# Nanobody design against the Smr domain of SmrB

The target is the Smr domain of ribosome rescue factor SmrB from Buchnera aphidicola subsp. Acyrthosiphon pisum.

Target sequence: IDLHGLTQHQAQQALGELITTCQKEKIFCAHIMHGHGKHILKKQTPFWLSQHPDIIAFHEAPKFFGSDAAIIVIIE

Starting nanobody, numbered sequentially along the chain: QVQLQESGGGLVQPGGSLRLSCAASGFTSDNYLASWVRQAPGEGREWVSDIIWSDDTTYYADSVKGRFTIARDNVKNTLYLLMDSLKSDDTAVYYCARDRGKSTPGLIRLYWGQGTQVTVSS

Nothing here has been measured: all structures and effects on binding are computed predictions.

## CDR3 along the target strand, and the neighboring loops

The first variant combines D55I in CDR2 with I108L and R109W in CDR3. D55 only grazes target P62 and F64, I108 forms backbone hydrogen bonds with target F28 and C29, and R109 hydrogen-bonds to the backbone of target E25 and K26. The calculation disfavors the variant, so the starting nanobody remains the parent sequence on which edits are made. No reliable binding mode emerges. Losing arginine's hydrogen bonds may contribute, but the edits cannot be separated.

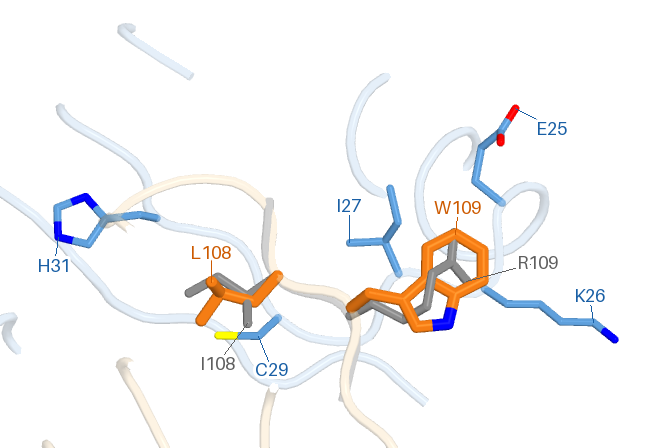
I108L and R109W near target E25, K26 and C29, with old side chains in gray, new ones in orange and target residues in blue. Here and below, any dashes link polar atoms that lie close in one sampled model; the description keeps to bonds found in a majority of the models.

L107P changes a CDR3 leucine that rests against target I27 and A30. The result is about level with the parent sequence, which stays. Proline retains the I27 contact but not A30, and binder G106 loses its backbone pairing with target H31. The loop seems to accommodate the rigid ring with some local adjustment.

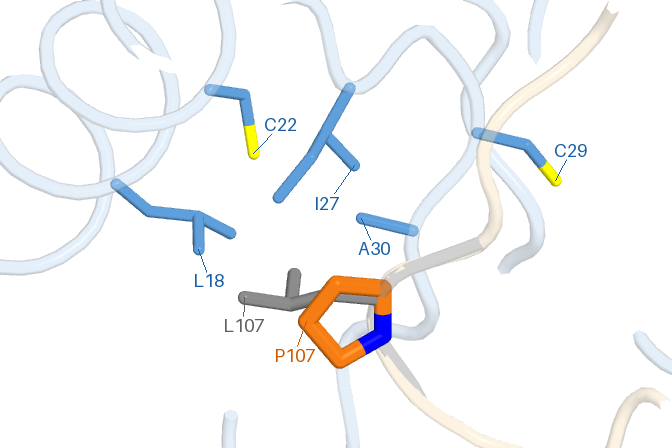
L107P beside target L18, C22, I27 and A30.

Next, Y32Q is paired with L110F. In CDR1, Y32 hydrogen-bonds to target H31 and lies against H31, F65 and I72, while L110 in CDR3 covers target F28 and C29. This pair is strongly disfavored and is dropped. The model cannot place the nanobody with confidence, perhaps partly because glutamine offers less nonpolar surface than tyrosine.

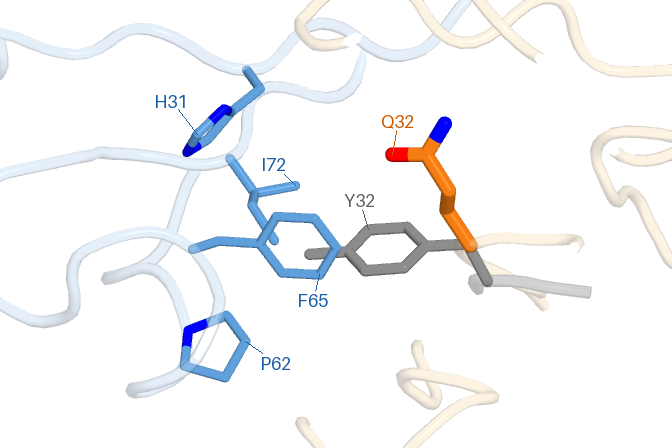
Y32Q with target H31, P62, F65 and I72.

L110F alone replaces the same leucine over target F28 and C29. The calculation has no real preference, and the edit is not kept. Phenylalanine covers the same residues and binder L107 gains target L18, while losses include the bond from binder Y32 to target H31. The previous penalty therefore seems to require Y32Q, alone or in combination.

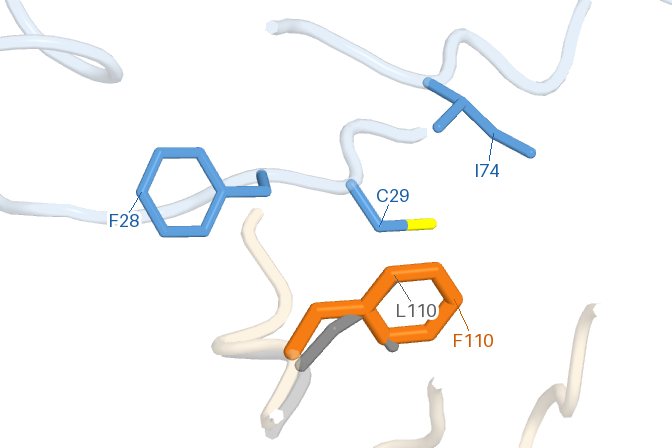
L110F next to target F28, C29 and I74.

Another variant joins Y32P, P105G and L110F. Both Y32 and the CDR3 residue P105 touch target H31 and F65, and L110 touches target F28 and C29. It is disfavored by a wide margin and discarded, with no dependable complex to inspect. Since L110F alone is neutral, the likely cause involves the other edits, which remove side chains from a shared patch and alter backbone flexibility.

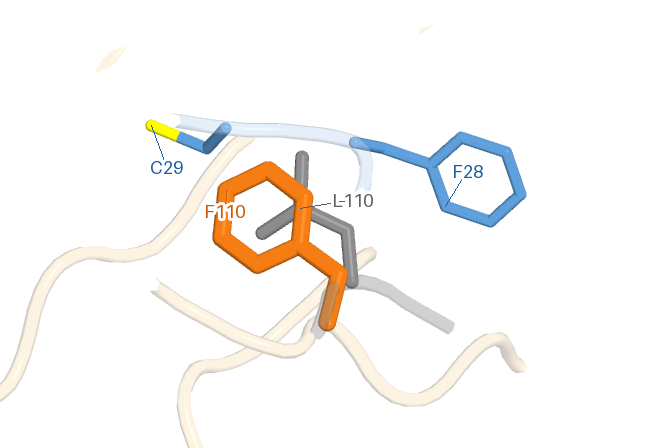
L110F with target F28 and C29.

G106L and I108W enlarge CDR3 residues that bond through their backbones, G106 to target H31 and I108 to target F28 and C29. Neither favored nor disfavored, the variant leaves the parent sequence in place. L106 reaches target I1 and H31, W108 lies on C29 and H31, and backbone pairing with C29 and H31 survives. The added packing may be offset by losses, including the F28 bond and binder Y32's hold on H31.

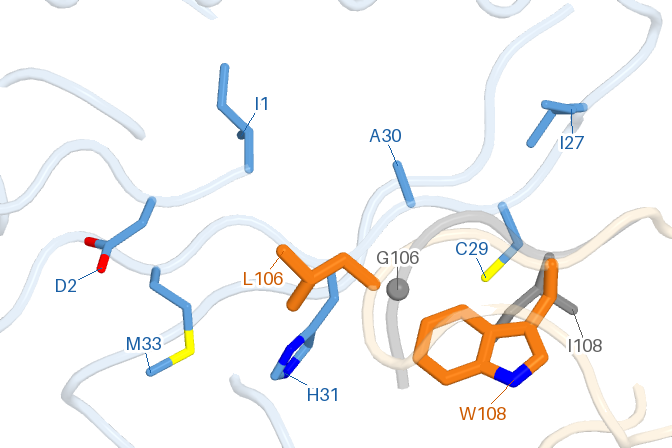
G106L and I108W near target I1, C29, A30 and H31.

I52Y, G106T and R109L are made together. I52 in CDR2 contacts target P62, G106 pairs with target H31, and R109 bonds to the backbone of target E25 and K26. The calculation strongly disfavors the set, and it is left behind. With no trustworthy placement, the cause is uncertain. Crowding by tyrosine or branched threonine is possible, and leucine cannot supply arginine's side-chain hydrogen bonds.

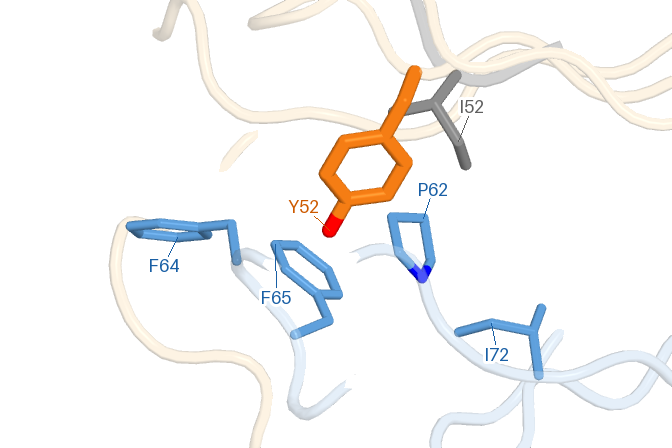
I52Y near target P62, F64, F65 and I72.

## CDR1, CDR3 and the target helices

Y32I removes the tyrosine that bonds to target H31 and leans on F65 and I72. The predicted outcome hardly moves, so the parent sequence stands. Isoleucine touches only F65, and binder L33 loses target I72. Tyrosine's hydrogen bond thus appears dispensable when a nonpolar side chain still meets F65.

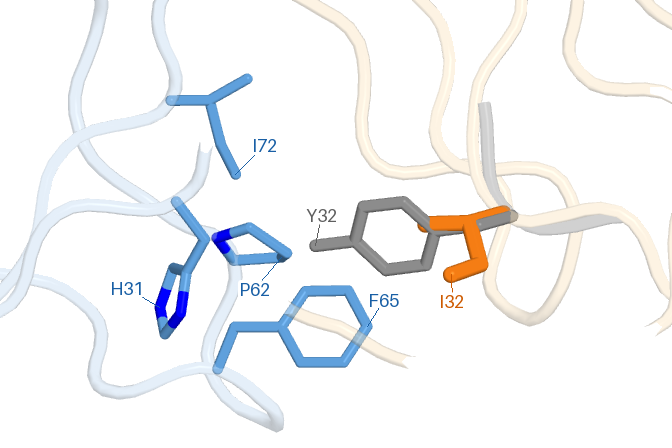
Y32I with target H31, P62, F65 and I72.

The next variant combines Y32Q, S103Y and L110F. Y32 sits against target H31, F65 and I72, L110 against target F28 and C29, and S103 in CDR3 has no lasting contact. The calculation slightly favors it, and all three edits enter the parent sequence.

The nanobody shifts on the target. Q32 meets target F64 and F65, Y103 rests on F65, and F110 still covers F28 and C29. In the binder framework, V37 gains target F28, R45 bonds to the backbone of target K26, and W47 trades target I56 and H59 for I74. Only S103Y separates this variant from the strongly disfavored Y32Q and L110F pair, so it makes the difference in this background, plausibly by supplying an aromatic partner for F65.

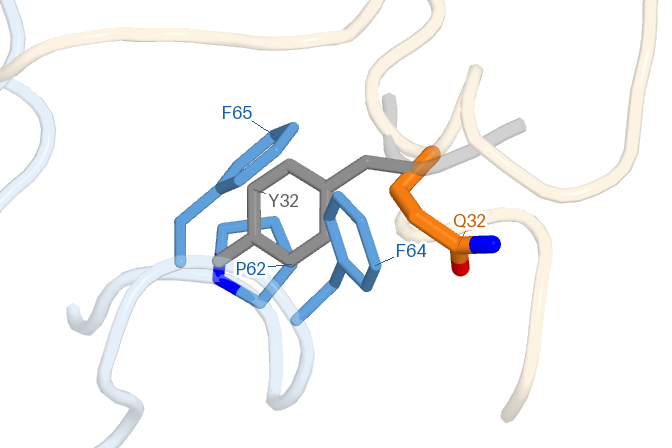
Y32Q near target P62, F64 and F65, with the old binder laid onto the new pose.

L107P is now made in the shifted complex, where the leucine touches target T21, C22 and I27. It is slightly favored and carried forward. Proline nestles against I27 and the helix residues L18 and C22. The same edit is neutral in the starting nanobody, which suggests that the value of its compact ring depends on how the loop meets this nonpolar patch.

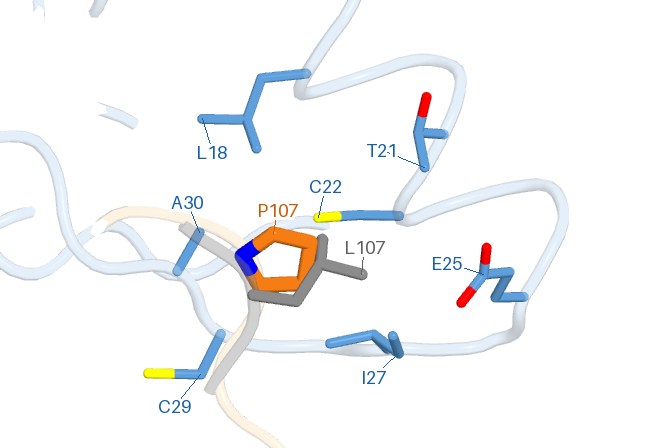
L107P among target L18, T21, C22 and I27.

## CDR2 and CDR3 at the rim

T57S removes a methyl group from a CDR2 residue with no persistent target contact. By a small margin the calculation favors it, and S57 joins the parent sequence. Serine makes no stable contact either, so the interface does not explain the gain.

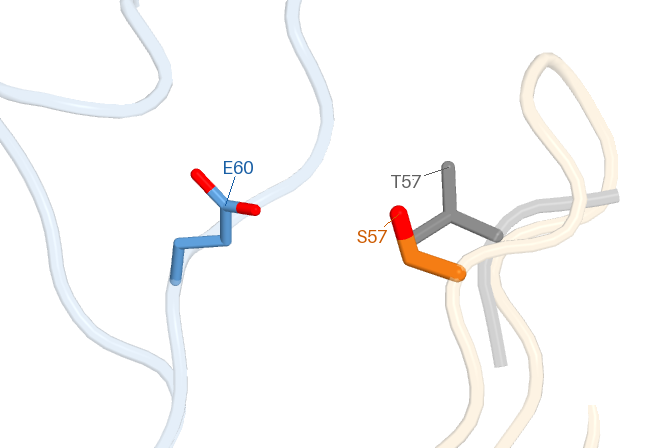
T57S with target E60.

W53L in CDR2 and K102E in CDR3 also alter residues without a regular partner on the target. The pair is slightly favored, and both edits are kept. L53 stays clear and E102 merely brushes target F65. Elsewhere, binder P105 gains target H31 and binder I108 gains target F65, while binder R109 loses a salt bridge to target E25. CDR3 may settle a little differently, but neither edit can take the credit alone.

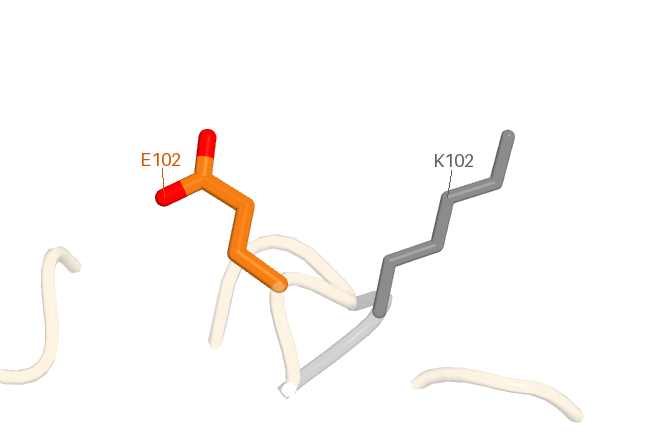
K102E, with no target residue close enough to be drawn.

## Around the target's N-terminus, H59 and F65

Y59L and P105F come together. Y59 in CDR2 lies against target H59, while P105 contacts target I1, D2, H31 and M33 and shares a backbone hydrogen bond with I1. The calculation disfavors the pair, and the parent sequence is unchanged. L59 touches target A57 and H59, and F105 keeps proline's neighbors but not its bond. Binder D50 also loses its hydrogen bond to target H59. Added nonpolar contact may fail to repay these polar losses, though neither edit is isolated.

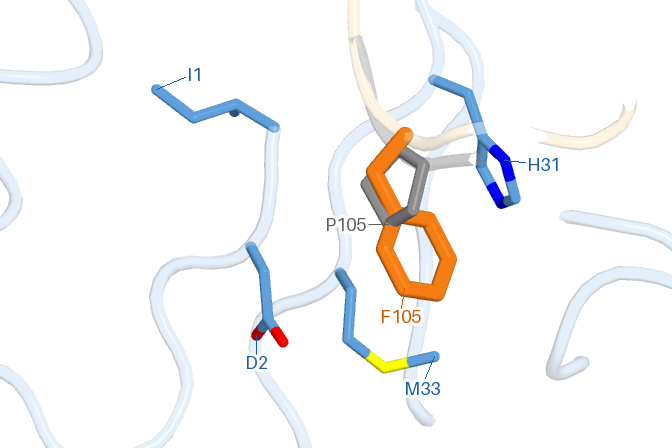
P105F against target I1, D2, H31 and M33.

N31S shortens a CDR1 residue that does not consistently reach the target. The calculation is essentially indifferent, and N31 stays. Serine also finds no partner. Binder R109 regains its salt bridge to target E25 as binder I108 leaves target F65, changes that may cancel.

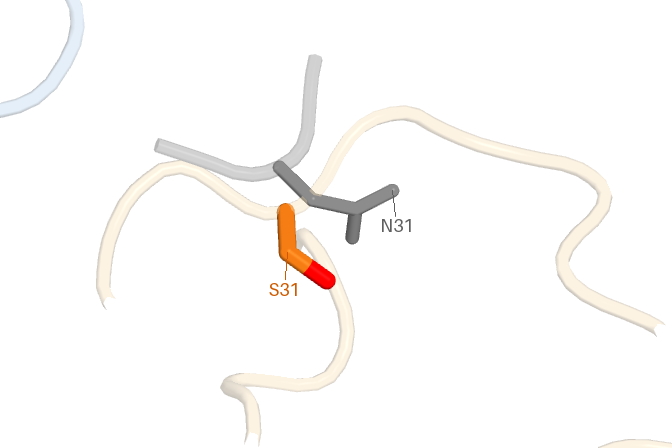
N31S, with no target residue within drawing range.

T104Y puts a large ring at a CDR3 position where threonine only skims target H31. It is heavily disfavored and is not adopted. No well-defined complex is predicted, so contacts offer no explanation. One possibility is that tyrosine lacks room here and displaces the adjacent binder residues Y103 and P105.

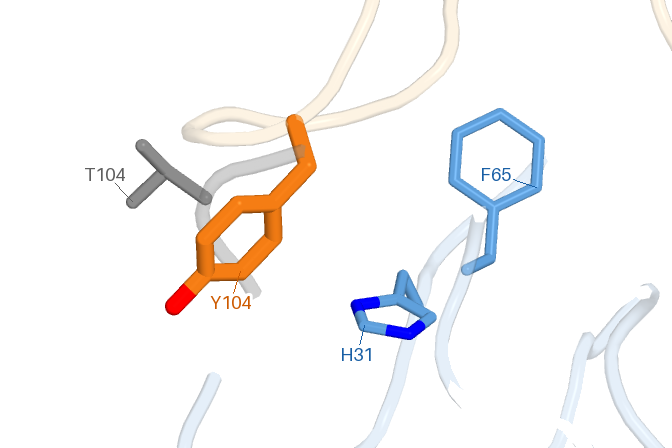
T104Y near target H31 and F65.

Y59R replaces the binder tyrosine lying on target H59. The calculation disfavors it, so tyrosine remains. Arginine still touches H59, but binder Q32 loses packing with target P62 and F64, and binder R45 loses its bond to target K26. Q32 suffers the same loss in the variant containing Y59L, suggesting that the flat ring helps set the nanobody's orientation.

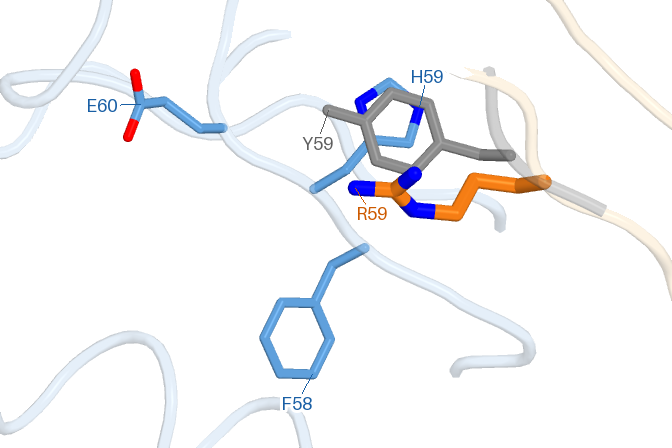
Y59R beside target F58, H59 and E60.

P105G on its own removes the proline that bonds to target I1 and fits against I1, D2, H31 and M33. This variant is disfavored and set aside. Glycine makes only glancing contact with I1 and H31, and binder Y103 trades target F64 for H31 and P62. Proline probably both fills the site and holds the backbone in position for the I1 bond, which is absent with phenylalanine as well.

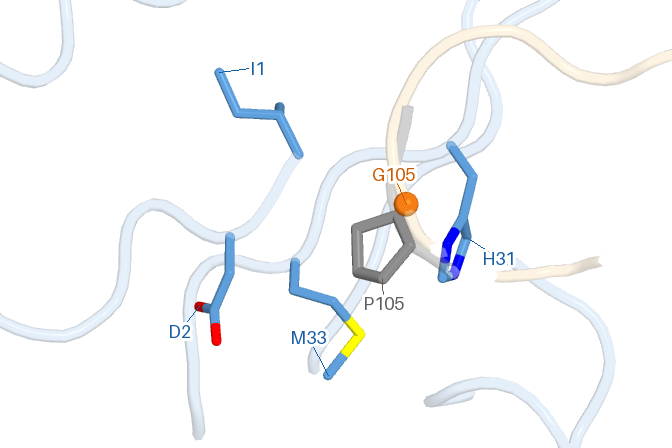
P105G with target I1, D2, H31 and M33.

T28S, I52F and P105G span all three loops. T28 has no settled contact, I52 touches target P62, and P105 occupies the site by target I1. The calculation disfavors the combination, and none of it is kept. S28 remains off the interface, F52 spreads across target H59, P62, F65 and I72, and G105 again scarcely reaches I1 and H31. Because P105G is disfavored alone, it is the likely liability, and the broader contact of F52 does not rescue the variant.

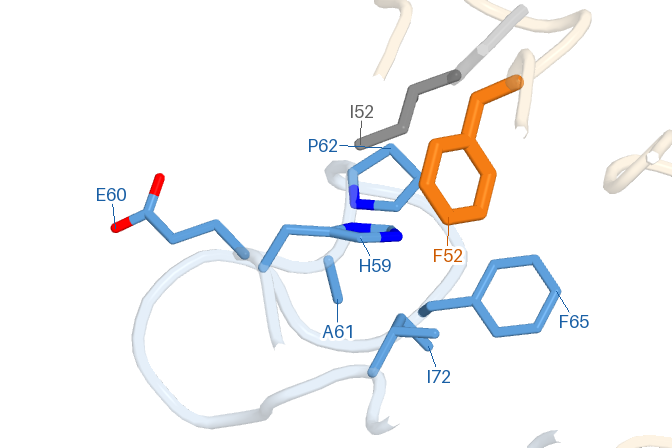
I52F among target H59, P62, F65 and I72.

Q32E and D99L add a negative charge to CDR1 and remove one from CDR3. Q32 lies against target P62, F64 and F65 and hydrogen-bonds to the F64 backbone, while D99 touches F65. The pair is disfavored by the calculation and is not retained. L99 still meets F65, but E32 disengages and binder Y103 loses F65. Glutamate lacks glutamine's amide donor and is costly to bury beside nonpolar rings, which could explain the result, although D99L may contribute.

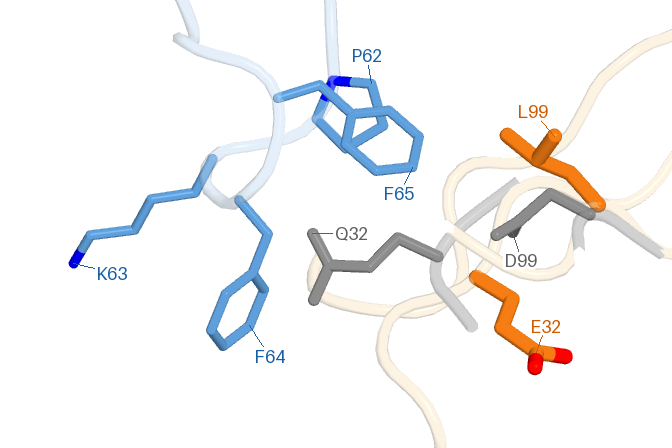
Q32E and D99L near target P62, K63, F64 and F65.

## The whole interface

The best design carries Y32Q, W53L, T57S, K102E, S103Y, L107P and L110F. Each accepted step is slight, yet the calculation strongly favors the result over the start. The interface is predicted with moderate confidence.

Final nanobody: QVQLQESGGGLVQPGGSLRLSCAASGFTSDNQLASWVRQAPGEGREWVSDIILSDDSTYYADSVKGRFTIARDNVKNTLYLLMDSLKSDDTAVYYCARDRGEYTPGPIRFYWGQGTQVTVSS

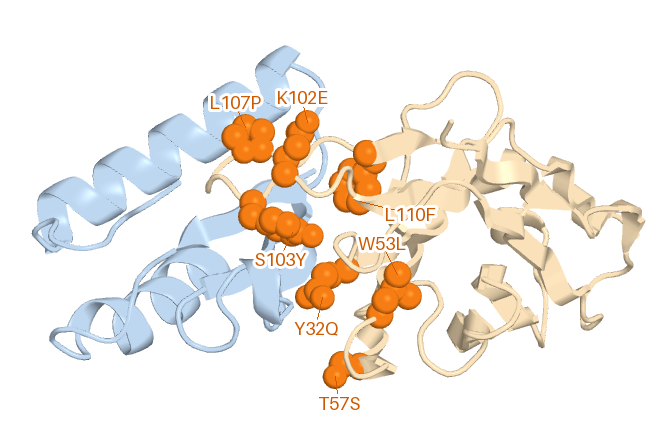
The final complex, with the target in pale blue, the binder in pale orange and side chains that differ from the start as orange spheres.

The predictions favor a CDR3 that pairs its backbone with the target: binder P105 with target I1, G106 with H31, and I108 with C29. Proline is the preferred residue of those tried at binder 105. In the shifted complex it also has a small advantage at 107, against target L18, C22 and I27.

The target's phenylalanines attract much of the modelled packing. Target F64 and F65 are met by the neutral amide of binder Q32 and the aromatic ring of Y103, and glutamine is favored only with that tyrosine present. Target F28 is surrounded by nonpolar binder residues V37, W47, F110 and W112, although leucine serves about equally at 110 in the starting nanobody. At target H59, the favored design keeps a hydrogen bond from binder D50 and an aromatic ring at binder 59.

The predictions argue against glycine at binder 105, tyrosine at 104 and arginine at 59. They also caution against glutamate or proline at 32, phenylalanine at 105 and nonpolar replacements for R109, though these appear only alongside other edits. Overall, they favor preserving the backbone pairing and the cover over target F28 and F65, while extra bulk and contact alone bring no dependable gain.